The target is VOC family protein, from Lentisphaerota; the sequence shown may be one domain of it.

Target sequence: MSATMTKGFHHVAMKVADLDKSIAFYAAIGMPVTAAWGEGDGRAVMIDCGNGNSLELFAGGAAGEKPVGFVTHFAFRVADTAACLKAAVAAGAVVTTDVKTLTIPSKPKEIPVCLAFCKGPDGEIIEFFQEL

Starting binder, a 73-residue minibinder and the first parent sequence: GKLTVKISAEKLAMLIDAARELKKAGHKRPYVAAVKVEEDGKKRTMYLTISFDEDGKPILKLRDLDELIAALQ

A model of the two together, with the target as the first chain:
């Protein structure tokens, strides 16, 4: 059996200023905390994003909103963009692109989508992506 | 000692509305908000979970992290 073959994406990690706030935020938009370990600024959690994909969050991140970096945003598949954005706003997100329905003019096939963007607790850009 | 939860009636209503929208969209887990609690002058974070009974009435529970992980399984 080959041990060199990957089986897919597993997680991205972020270091956040207030781990408890981020845990609640992501749970509020349907991504529950499933495991926790460590202590103090070494605390970490795994967040279930669905379909075997995760976010790993570490405590001890710098305070304040972080600017957009090389990885510009995270997109999460959703069944109802408007409902997810409302939940995110109630949890403290800042809307950067309100709910929008459009057809991406891609090749070989177009992608009809309902999407929205918001900022999470540390300024991370989050996209809700609902394929139609 | 007594726990004092720092949340306004307006914020709580907003959270319940958001939880209801998620339920309508097919989400089965409780909605979660981090809340500050005060006990004997000391502040800490707990988690307010919002779900609904069979009649659509909100069920509000206050949880520590371990309780939250269990509740979200």
């Amino acid at each position: 059996m080959s041990a060199t073959m990957t089986k897919g994406f597993h997680h991205v990690a972020m270091k956040v200023a207030d781990l408890d706030k981020s845990i609640a935020f992501y749970a509020a938009i349907g991504m529950p905390v499933t495991a926790a370990w460590g202590e103090g600024d070494g605390r970490a959690v795994m967040i279930d994003c669905g379909n075997g994909n995760s976010l790993e969050l570490f405590a001890g991140g710098a305070a304040g909103e972080k600017p957009v970096g090389f990885v510009t945003h995270f997109a999460f598949r959703v069944a109802d963009t408007a409902a997810c954005l409302k939940a995110a706003v109630a949890a403290g997100a800042v809307v950067t692109t309100d709910v929008k329905t459009l057809t991406i003019p891609s090749k070989p096939k177009e992608i009809p989508v309902c999407l929205a963007f918001c900022k999470g607790p540390d300024g991370e850009i989050i996209e809700f992506f609902q394929e139609l | 000692g007594k726990l004092t939860v720092k949340i306004s009636a307006e914020k709580l209503a907003m959270l319940i509305d958001a939880a209801r929208e998620l339920k309508k969209a097919g989400h089965k887990r409780p909605y979660v908000a981090a809340v500050k609690v005060e006990e004997d002058g000391k502040k800490r974070t707990m988690y307010l979970t919002i779900s609904f009974d069979e009649d659509g009435k909100p069920i509000l529970k206050l949880r520590d992290l371990d309780e939250l992980i269990a509740a979200l399984q």

Everything here, structures and outcomes alike, is computed from a model's view of the interface rather than measured, so whether any of these designs really binds is unknown.

The first round makes one substitution in the binder, L22M. L22 sits on helix 1, where it rests against the target's A87. Should L22M be considered a gain-of-binding variant?

Result: No, binding is predicted to stay neutral, and the parent sequence is kept. M22 reaches more of the target, touching I29, A83, C84 and A87. Methionine is long and flexible, which probably explains the wider reach, but here the extra contact brings no predicted gain.

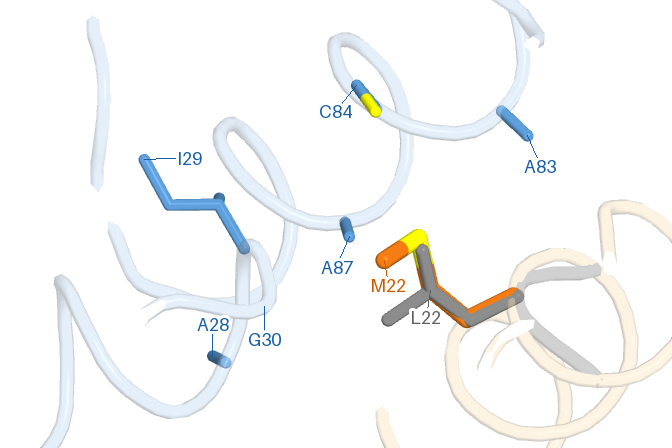
Close-up of L22M, with the old side chain gray, the new one orange and the target's A28, I29, G30, A83, C84 and A87 blue. Dashes in these pictures mark polar contacts in a single prediction; the description keeps to bonds found in a majority of the models.

Next comes Y47K, on the binder's strand 3. Y47 hydrogen-bonds to the target's D20 and also lies against D20, I23 and A24. Claim: the Y47K variant and the parent sequence bind the target about equally. True or false?

Result: False; the variant is predicted to bind far worse, and Y47 stays. The model gives K47 no dependable placement, so there are no new contacts to read. A likely reason is that lysine, though it could attract the acidic D20, lacks the aromatic ring that covers I23 and A24.

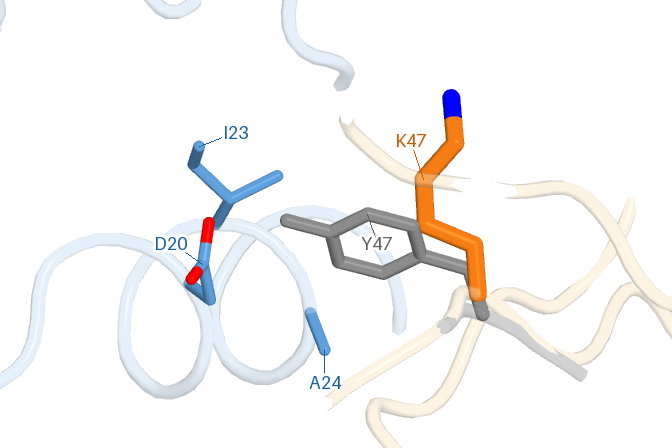
Close-up of Y47K, the variant laid onto the earlier design's pose, near the target's D20, I23 and A24.

This round tests V32L. V32, on strand 2 of the binder, packs against two small target residues, A24 and A27. Does V32L improve complementarity at the interface with the target?

Result: No, binding is predicted to worsen by a large margin, and V32 remains. L32 has no reliable modelled position. Leucine is larger than valine, so the space beside these alanines may be too tight for it.

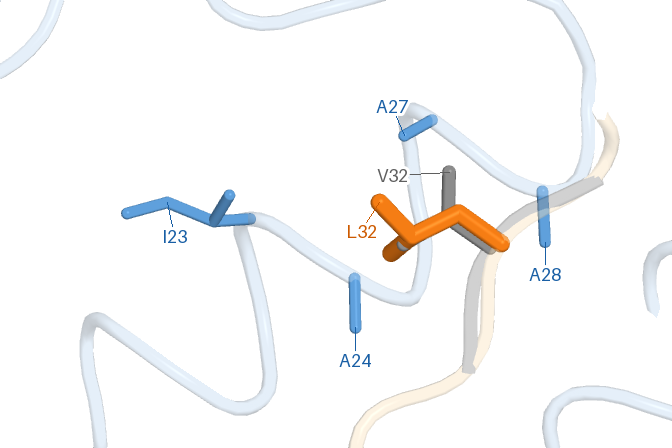
Close-up of V32L beside the target's I23, A24, A27 and A28.

Two helix 1 substitutions now go in together: M14E and L22M. In the parent sequence, M14 only grazes the target's A90, while L22 touches A87. Does the M14E, L22M variant enhance binding of the binder to the target?

Result: No, binding is predicted to be essentially unaltered, and neither substitution is carried forward. E14 still only grazes A90, and M22 again spreads over I29, A83, C84 and A87. The surface near A90 seems to tolerate an acidic side chain as readily as a nonpolar one.

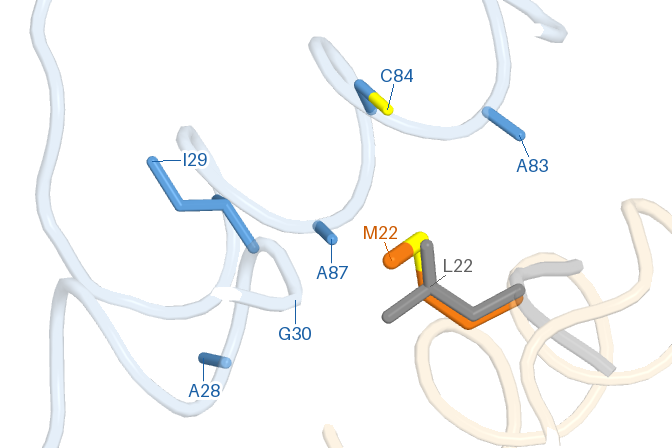
Close-up of L22M from the paired variant, with the target's A28, I29, G30, A83, C84 and A87.

I69Y changes helix 2. I69 nestles against the target's V33, T34 and A35. Should I69Y be considered a gain-of-binding variant?

Result: No, it is predicted to lose binding heavily, so I69 stays. Y69 cannot be placed with confidence. Tyrosine is much bulkier than isoleucine and carries a polar hydroxyl, a probable mismatch for this spot.

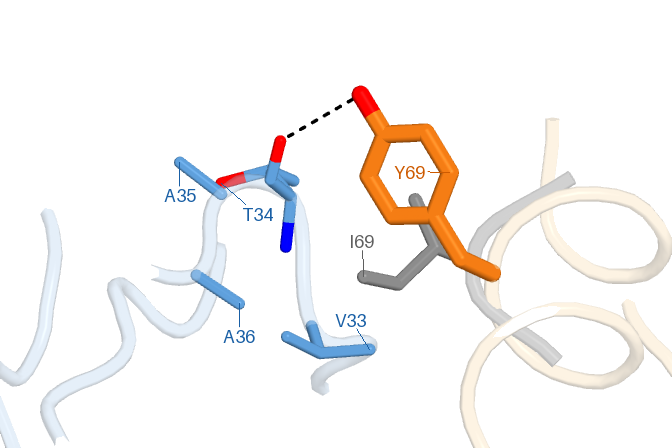
Close-up of I69Y near the target's V33, T34, A35 and A36.

The same position returns with a partner: H27Y and I69V. H27, in a loop of the binder, makes only slight contact with the target's G30; I69 holds V33, T34 and A35. Claim: the H27Y, I69V variant and the parent sequence bind the target about equally. True or false?

Result: False; the variant is predicted to bind worse, and both original residues are kept. Neither new side chain has a trustworthy pose. Valine is smaller than isoleucine and may fill the site less well, but this pair alone cannot say which substitution does the harm.

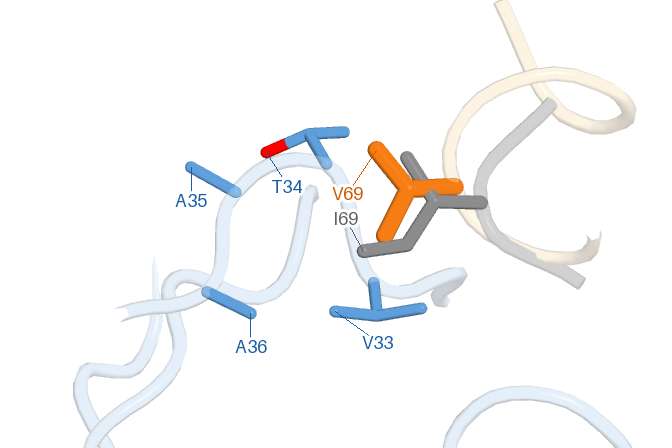
Close-up of I69V near the target's V33, T34, A35 and A36.

Another pair follows: Y47F on strand 3 and L68R on helix 2. Y47 bonds to D20 and covers I23 and A24, while L68 packs on the target's V33. Does the Y47F, L68R variant improve complementarity at the interface with the target?

Result: No, binding is predicted to worsen, and the parent sequence stands. Neither new residue is confidently placed. Arginine's positive charge is an unlikely match for the nonpolar V33, though the pair does not isolate its effect from that of Y47F.

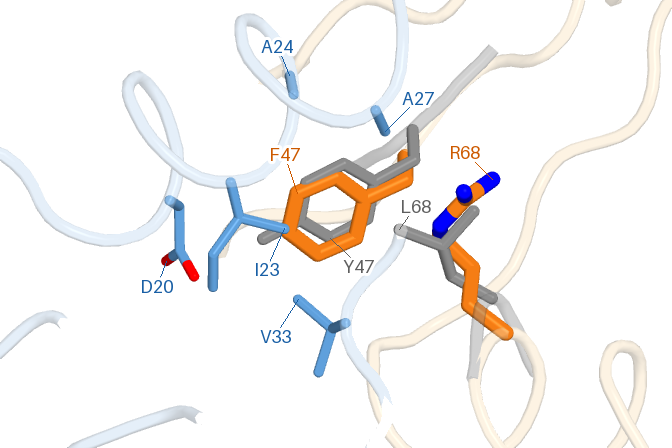
Close-up of Y47F and L68R with the target's D20, I23, A24, A27 and V33.

E21F takes an acidic residue off helix 1. E21 lies against the target's K86, a basic residue. Does the E21F variant enhance binding of the binder to the target?

Result: No, binding is predicted to be about unaltered, and E21 is retained. F21 touches A82, A83 and K86, and the binder's D17 now forms a salt bridge with K86. Those nonpolar contacts and the neighboring charge may together make up for the lost glutamate.

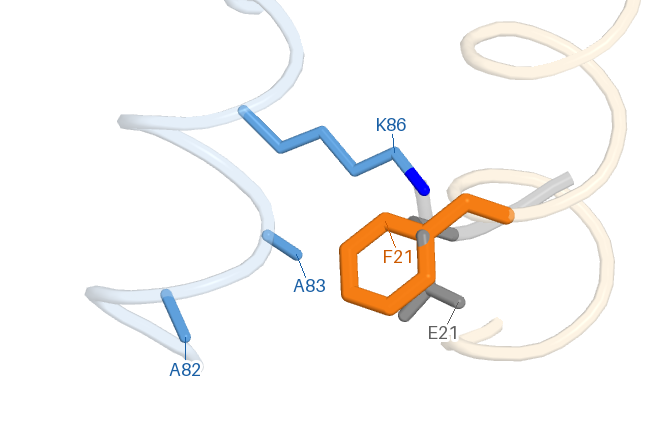
Close-up of E21F near the target's A82, A83 and K86.

Now I69V is tried alone, replacing the isoleucine that touches V33, T34 and A35 of the target. Should I69V be considered a gain-of-binding variant?

Result: No, it is predicted to lose binding, and I69 stays. V69 has no dependable pose, but the single substitution shows that this change is enough to cause a loss. Valine's smaller size is the simplest explanation.

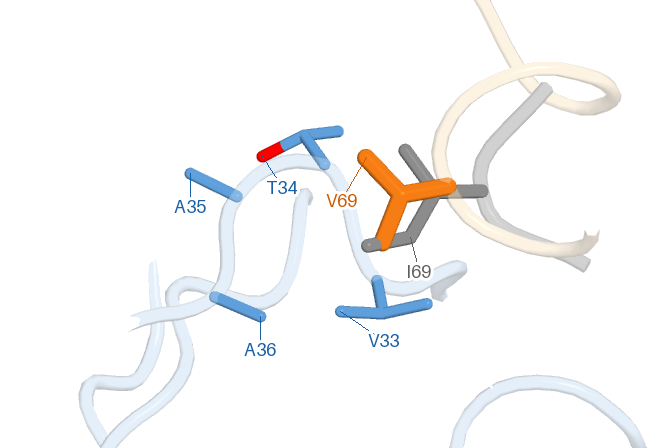
Close-up of I69V, tested singly, near the target's V33, T34, A35 and A36.

H27N alters the binder's loop, where H27 has its faint contact with the target's G30. Claim: the H27N variant and the parent sequence bind the target about equally. True or false?

Result: True, about equally, by prediction; H27 is kept. N27 holds no lasting contact with the target. The original contact was so slight that losing it probably costs little.

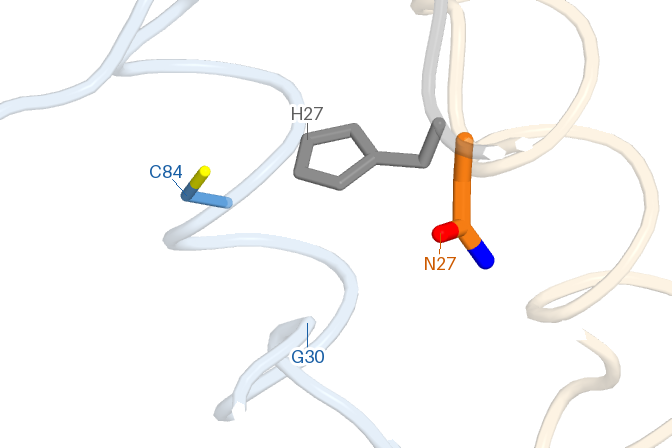
Close-up of H27N near the target's G30 and C84.

This round joins H27Q in the loop with Y47F on strand 3. H27 grazes G30, and Y47 hydrogen-bonds to D20 while covering D20, I23 and A24. Does the H27Q, Y47F variant improve complementarity at the interface with the target?

Result: Yes, binding is predicted to improve, and the variant becomes the parent sequence. Q27 still only grazes G30. F47 keeps its contacts with D20, I23 and A24 without the hydrogen bond, so the aromatic surface may matter more than the hydroxyl, though the two substitutions are not separated.

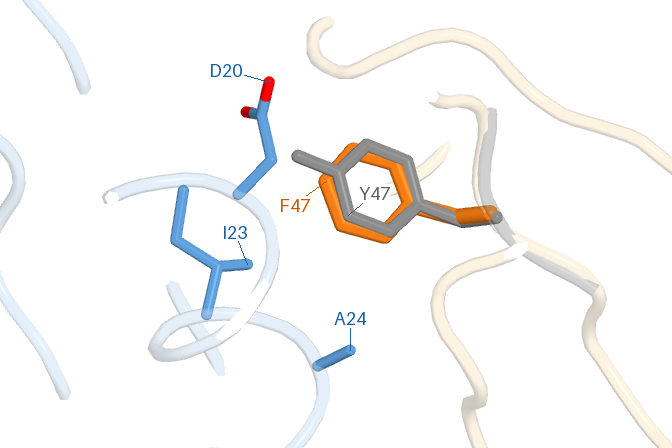
Close-up of Y47F with the target's D20, I23 and A24.

L22M is tried again, now beside Q27 and F47. In this parent sequence L22 touches the target's A83 and A87. Does the L22M variant enhance binding of the binder to the target?

Result: Yes, it is predicted to enhance binding, and M22 is carried forward. M22 contacts I29, A83, C84 and A87, and the binder's M14 now packs on A90. The longer side chain probably covers this nonpolar patch more fully; why it helps here and not in the starting background is not clear from the contacts.

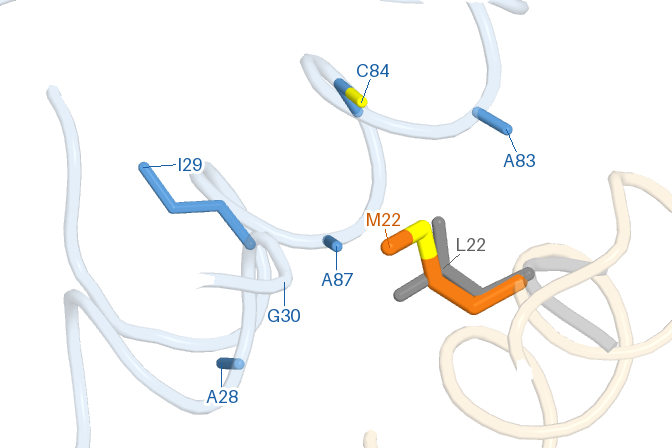
Close-up of L22M in the newer background, with the target's A28, I29, G30, A83, C84 and A87.

Three substitutions arrive together: E21Y and M22W on helix 1, and I69S on helix 2. E21 lies on K86, M22 covers I29, A83, C84 and A87, and I69 packs on V33, T34 and A35. Should this triple variant be considered a gain-of-binding variant?

Result: No, it is predicted to lose binding by a wide margin, and none of the three is kept. Y21 touches A83 and K86, and W22 reaches A28, I29, G30 and A87, but S69 has no lasting contact. The binder's L15, A25 and Y31 also lose contacts. Small, polar serine is a poor stand-in for isoleucine, though the blame cannot be divided among the three.

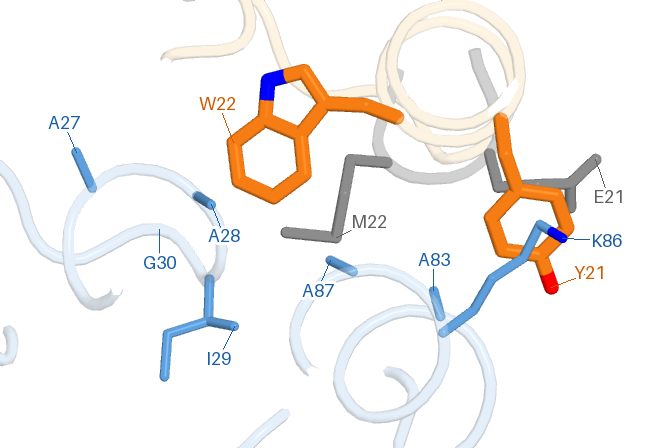
Close-up of E21Y and M22W near the target's A27, A28, I29, G30, A83, K86 and A87.

F47L on strand 3 is paired with L72V on helix 2. F47 covers the target's D20, I23 and A24, and L72 touches P32. Claim: the F47L, L72V variant and the parent sequence bind the target about equally. True or false?

Result: False; the variant is predicted to bind far worse, and both residues stay. Neither replacement has a confident position. Leucine is nonpolar but not aromatic, so losing the ring may matter, while the smaller V72 could also contribute.

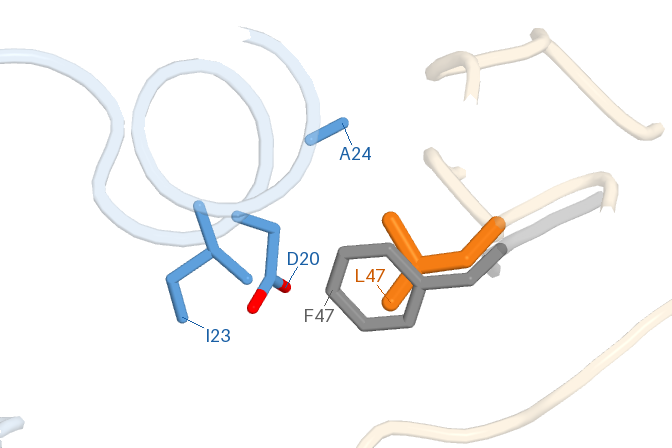
Close-up of F47L near the target's D20, I23 and A24.

The next trio is M14E on helix 1, Y31M on strand 2 and D66A on helix 2. M14 packs on A90; Y31 touches A28 and A87 and hydrogen-bonds to the backbone of A87; D66 has no steady contact with the target. Does this variant improve complementarity at the interface with the target?

Result: Yes, binding is predicted to improve, and all three substitutions join the parent sequence. E14 still packs on A90, M31 keeps only A28, and A66 remains without contact, while the binder's A18 gains K86. Flexible methionine may let the surfaces settle together better than tyrosine does, but the trio gives no single substitution the credit.

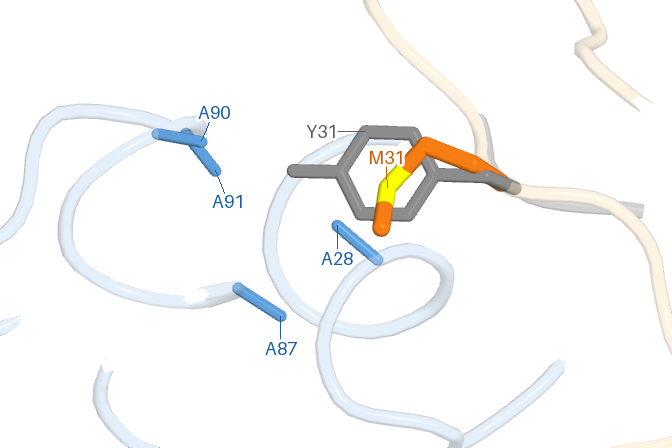
Close-up of Y31M near the target's A28, A87, A90 and A91.

K11S and E21F both fall on helix 1. The side chain of K11 hydrogen-bonds to the backbone of the target's A90, and E21 lies on K86. Does the K11S, E21F variant enhance binding of the binder to the target?

Result: No, it is predicted to reduce binding, and K11 and E21 remain. S11 makes no steady contact, F21 touches A83 and K86, and E14 loses A90. Serine is probably too short to replace lysine's reach, though E21F may share in the loss.

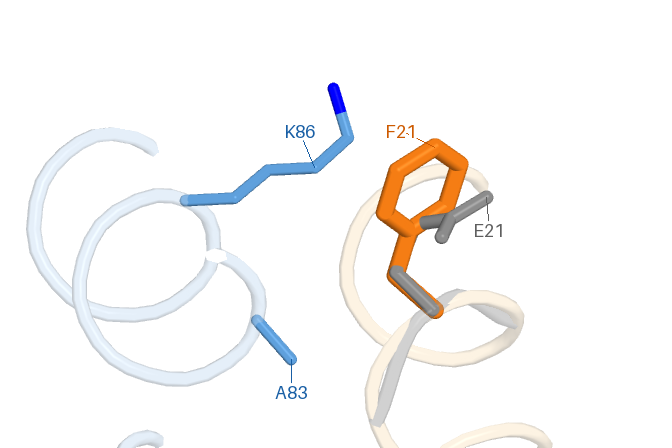
Close-up of E21F from the paired variant, near the target's A83 and K86.

Here M31W on strand 2 comes with I69L on helix 2. M31 rests on the target's A28, and I69 on V33, T34 and A35. Should the M31W, I69L variant be considered a gain-of-binding variant?

Result: No, it is predicted to lose binding heavily, and the parent sequence is unchanged. W31 touches A28, A87, A90 and A91, and L69 keeps all the contacts of I69, yet E14, L15 and A18 lose theirs on helix 1. Tryptophan's bulk may crowd that helix, but the pair leaves the cause open.

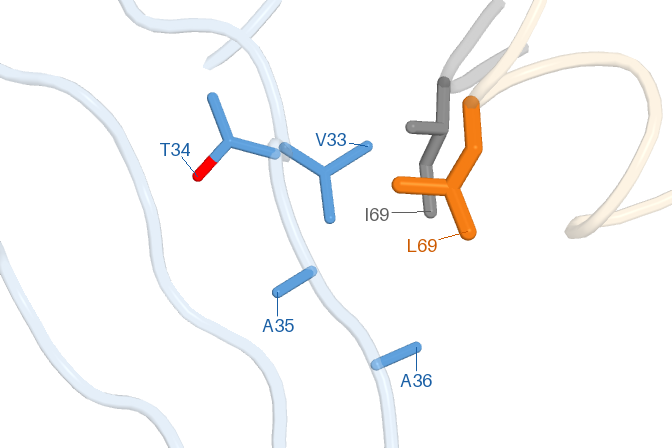
Close-up of I69L near the target's V33, T34, A35 and A36.

E14Q and E21Q remove two negative charges from helix 1. E14 packs on A90, and E21 on K86. Claim: the E14Q, E21Q variant and the parent sequence bind the target about equally. True or false?

Result: False; the variant is predicted to bind worse, and both glutamates stay. Q14 now only brushes A90, while Q21 still touches K86. Glutamine is neutral, so a weaker attraction to basic K86 is a plausible reason, with the two effects unseparated.

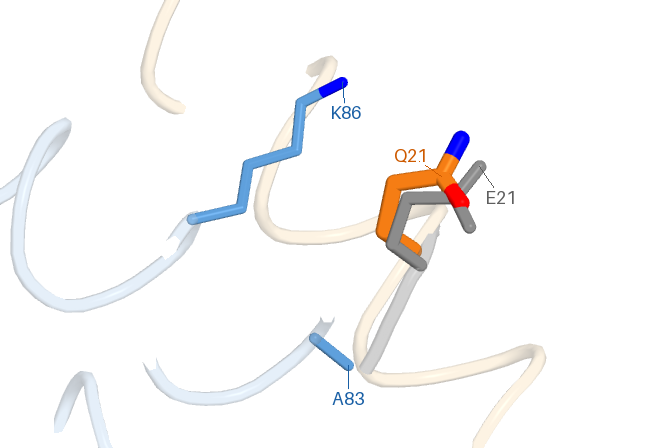
Close-up of E21Q near the target's A83 and K86.

M22L puts leucine back on helix 1, replacing the methionine that touches I29, A83, C84 and A87 of the target. Does M22L improve complementarity at the interface with the target?

Result: No, binding is predicted to worsen greatly, and M22 stays. L22 keeps A83 and A87 but loses I29 and C84. The shorter leucine probably covers less of the patch.

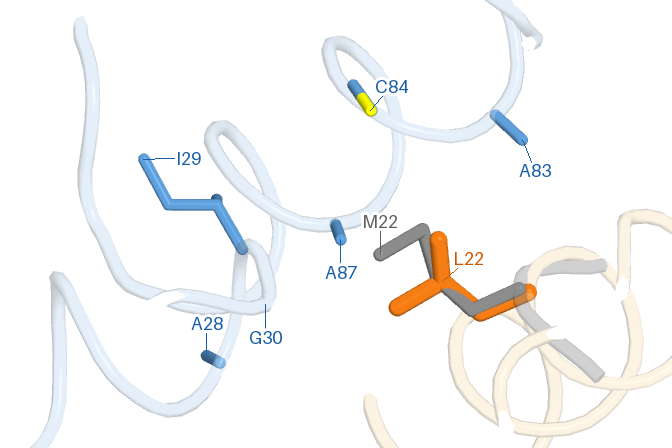
Close-up of M22L near the target's A28, I29, G30, A83, C84 and A87.

The overall best is therefore the parent sequence from the M14E, Y31M, D66A round. It differs from the starting binder by M14E, L22M, H27Q, Y31M, Y47F and D66A, and is predicted to bind far better.

Final binder sequence: GKLTVKISAEKLAELIDAAREMKKAGQKRPMVAAVKVEEDGKKRTMFLTISFDEDGKPILKLRDLAELIAALQ

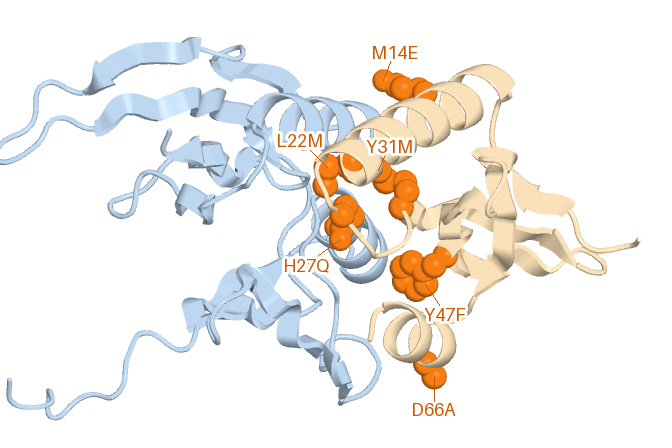
The whole final complex, with the target pale blue, the binder pale orange and the side chains that differ from the start shown as orange spheres.

What does this target want from a binder? The predictions favor a largely nonpolar surface fitted closely to its alanine-rich helices and the neighboring loop and strand. At position 69, isoleucine is the best choice seen: valine alone loses binding, tyrosine loses far more, and variants containing serine or leucine also fall, though those had partners. At 47, an aromatic residue seems to suit D20, I23 and A24. Phenylalanine is in the best design, lysine is strongly disfavored, and leucine fails in a pair. At 32, valine is favored over the larger leucine beside A24 and A27.

Position 22 favors methionine across I29, A83, C84 and A87, but its benefit depends on the rest of the binder, since the same substitution is neutral at the start. Position 31 accepts methionine in the best design, while tryptophan appears in a much poorer pair. Around K86, negative charge from D17 and E21 looks useful, though E21F alone is neutral in the starting background. At 11, a long side chain that can hydrogen-bond to the backbone of A90 seems worth keeping. Position 27 is forgiving of asparagine and probably matters less.

The predictions advise against placing a positive charge at 47, and probably at 68 against V33, and against shrinking or enlarging I69. They also caution against counting contacts as gains: the M31W, I69L pair adds contacts at 31 yet is predicted to bind far worse.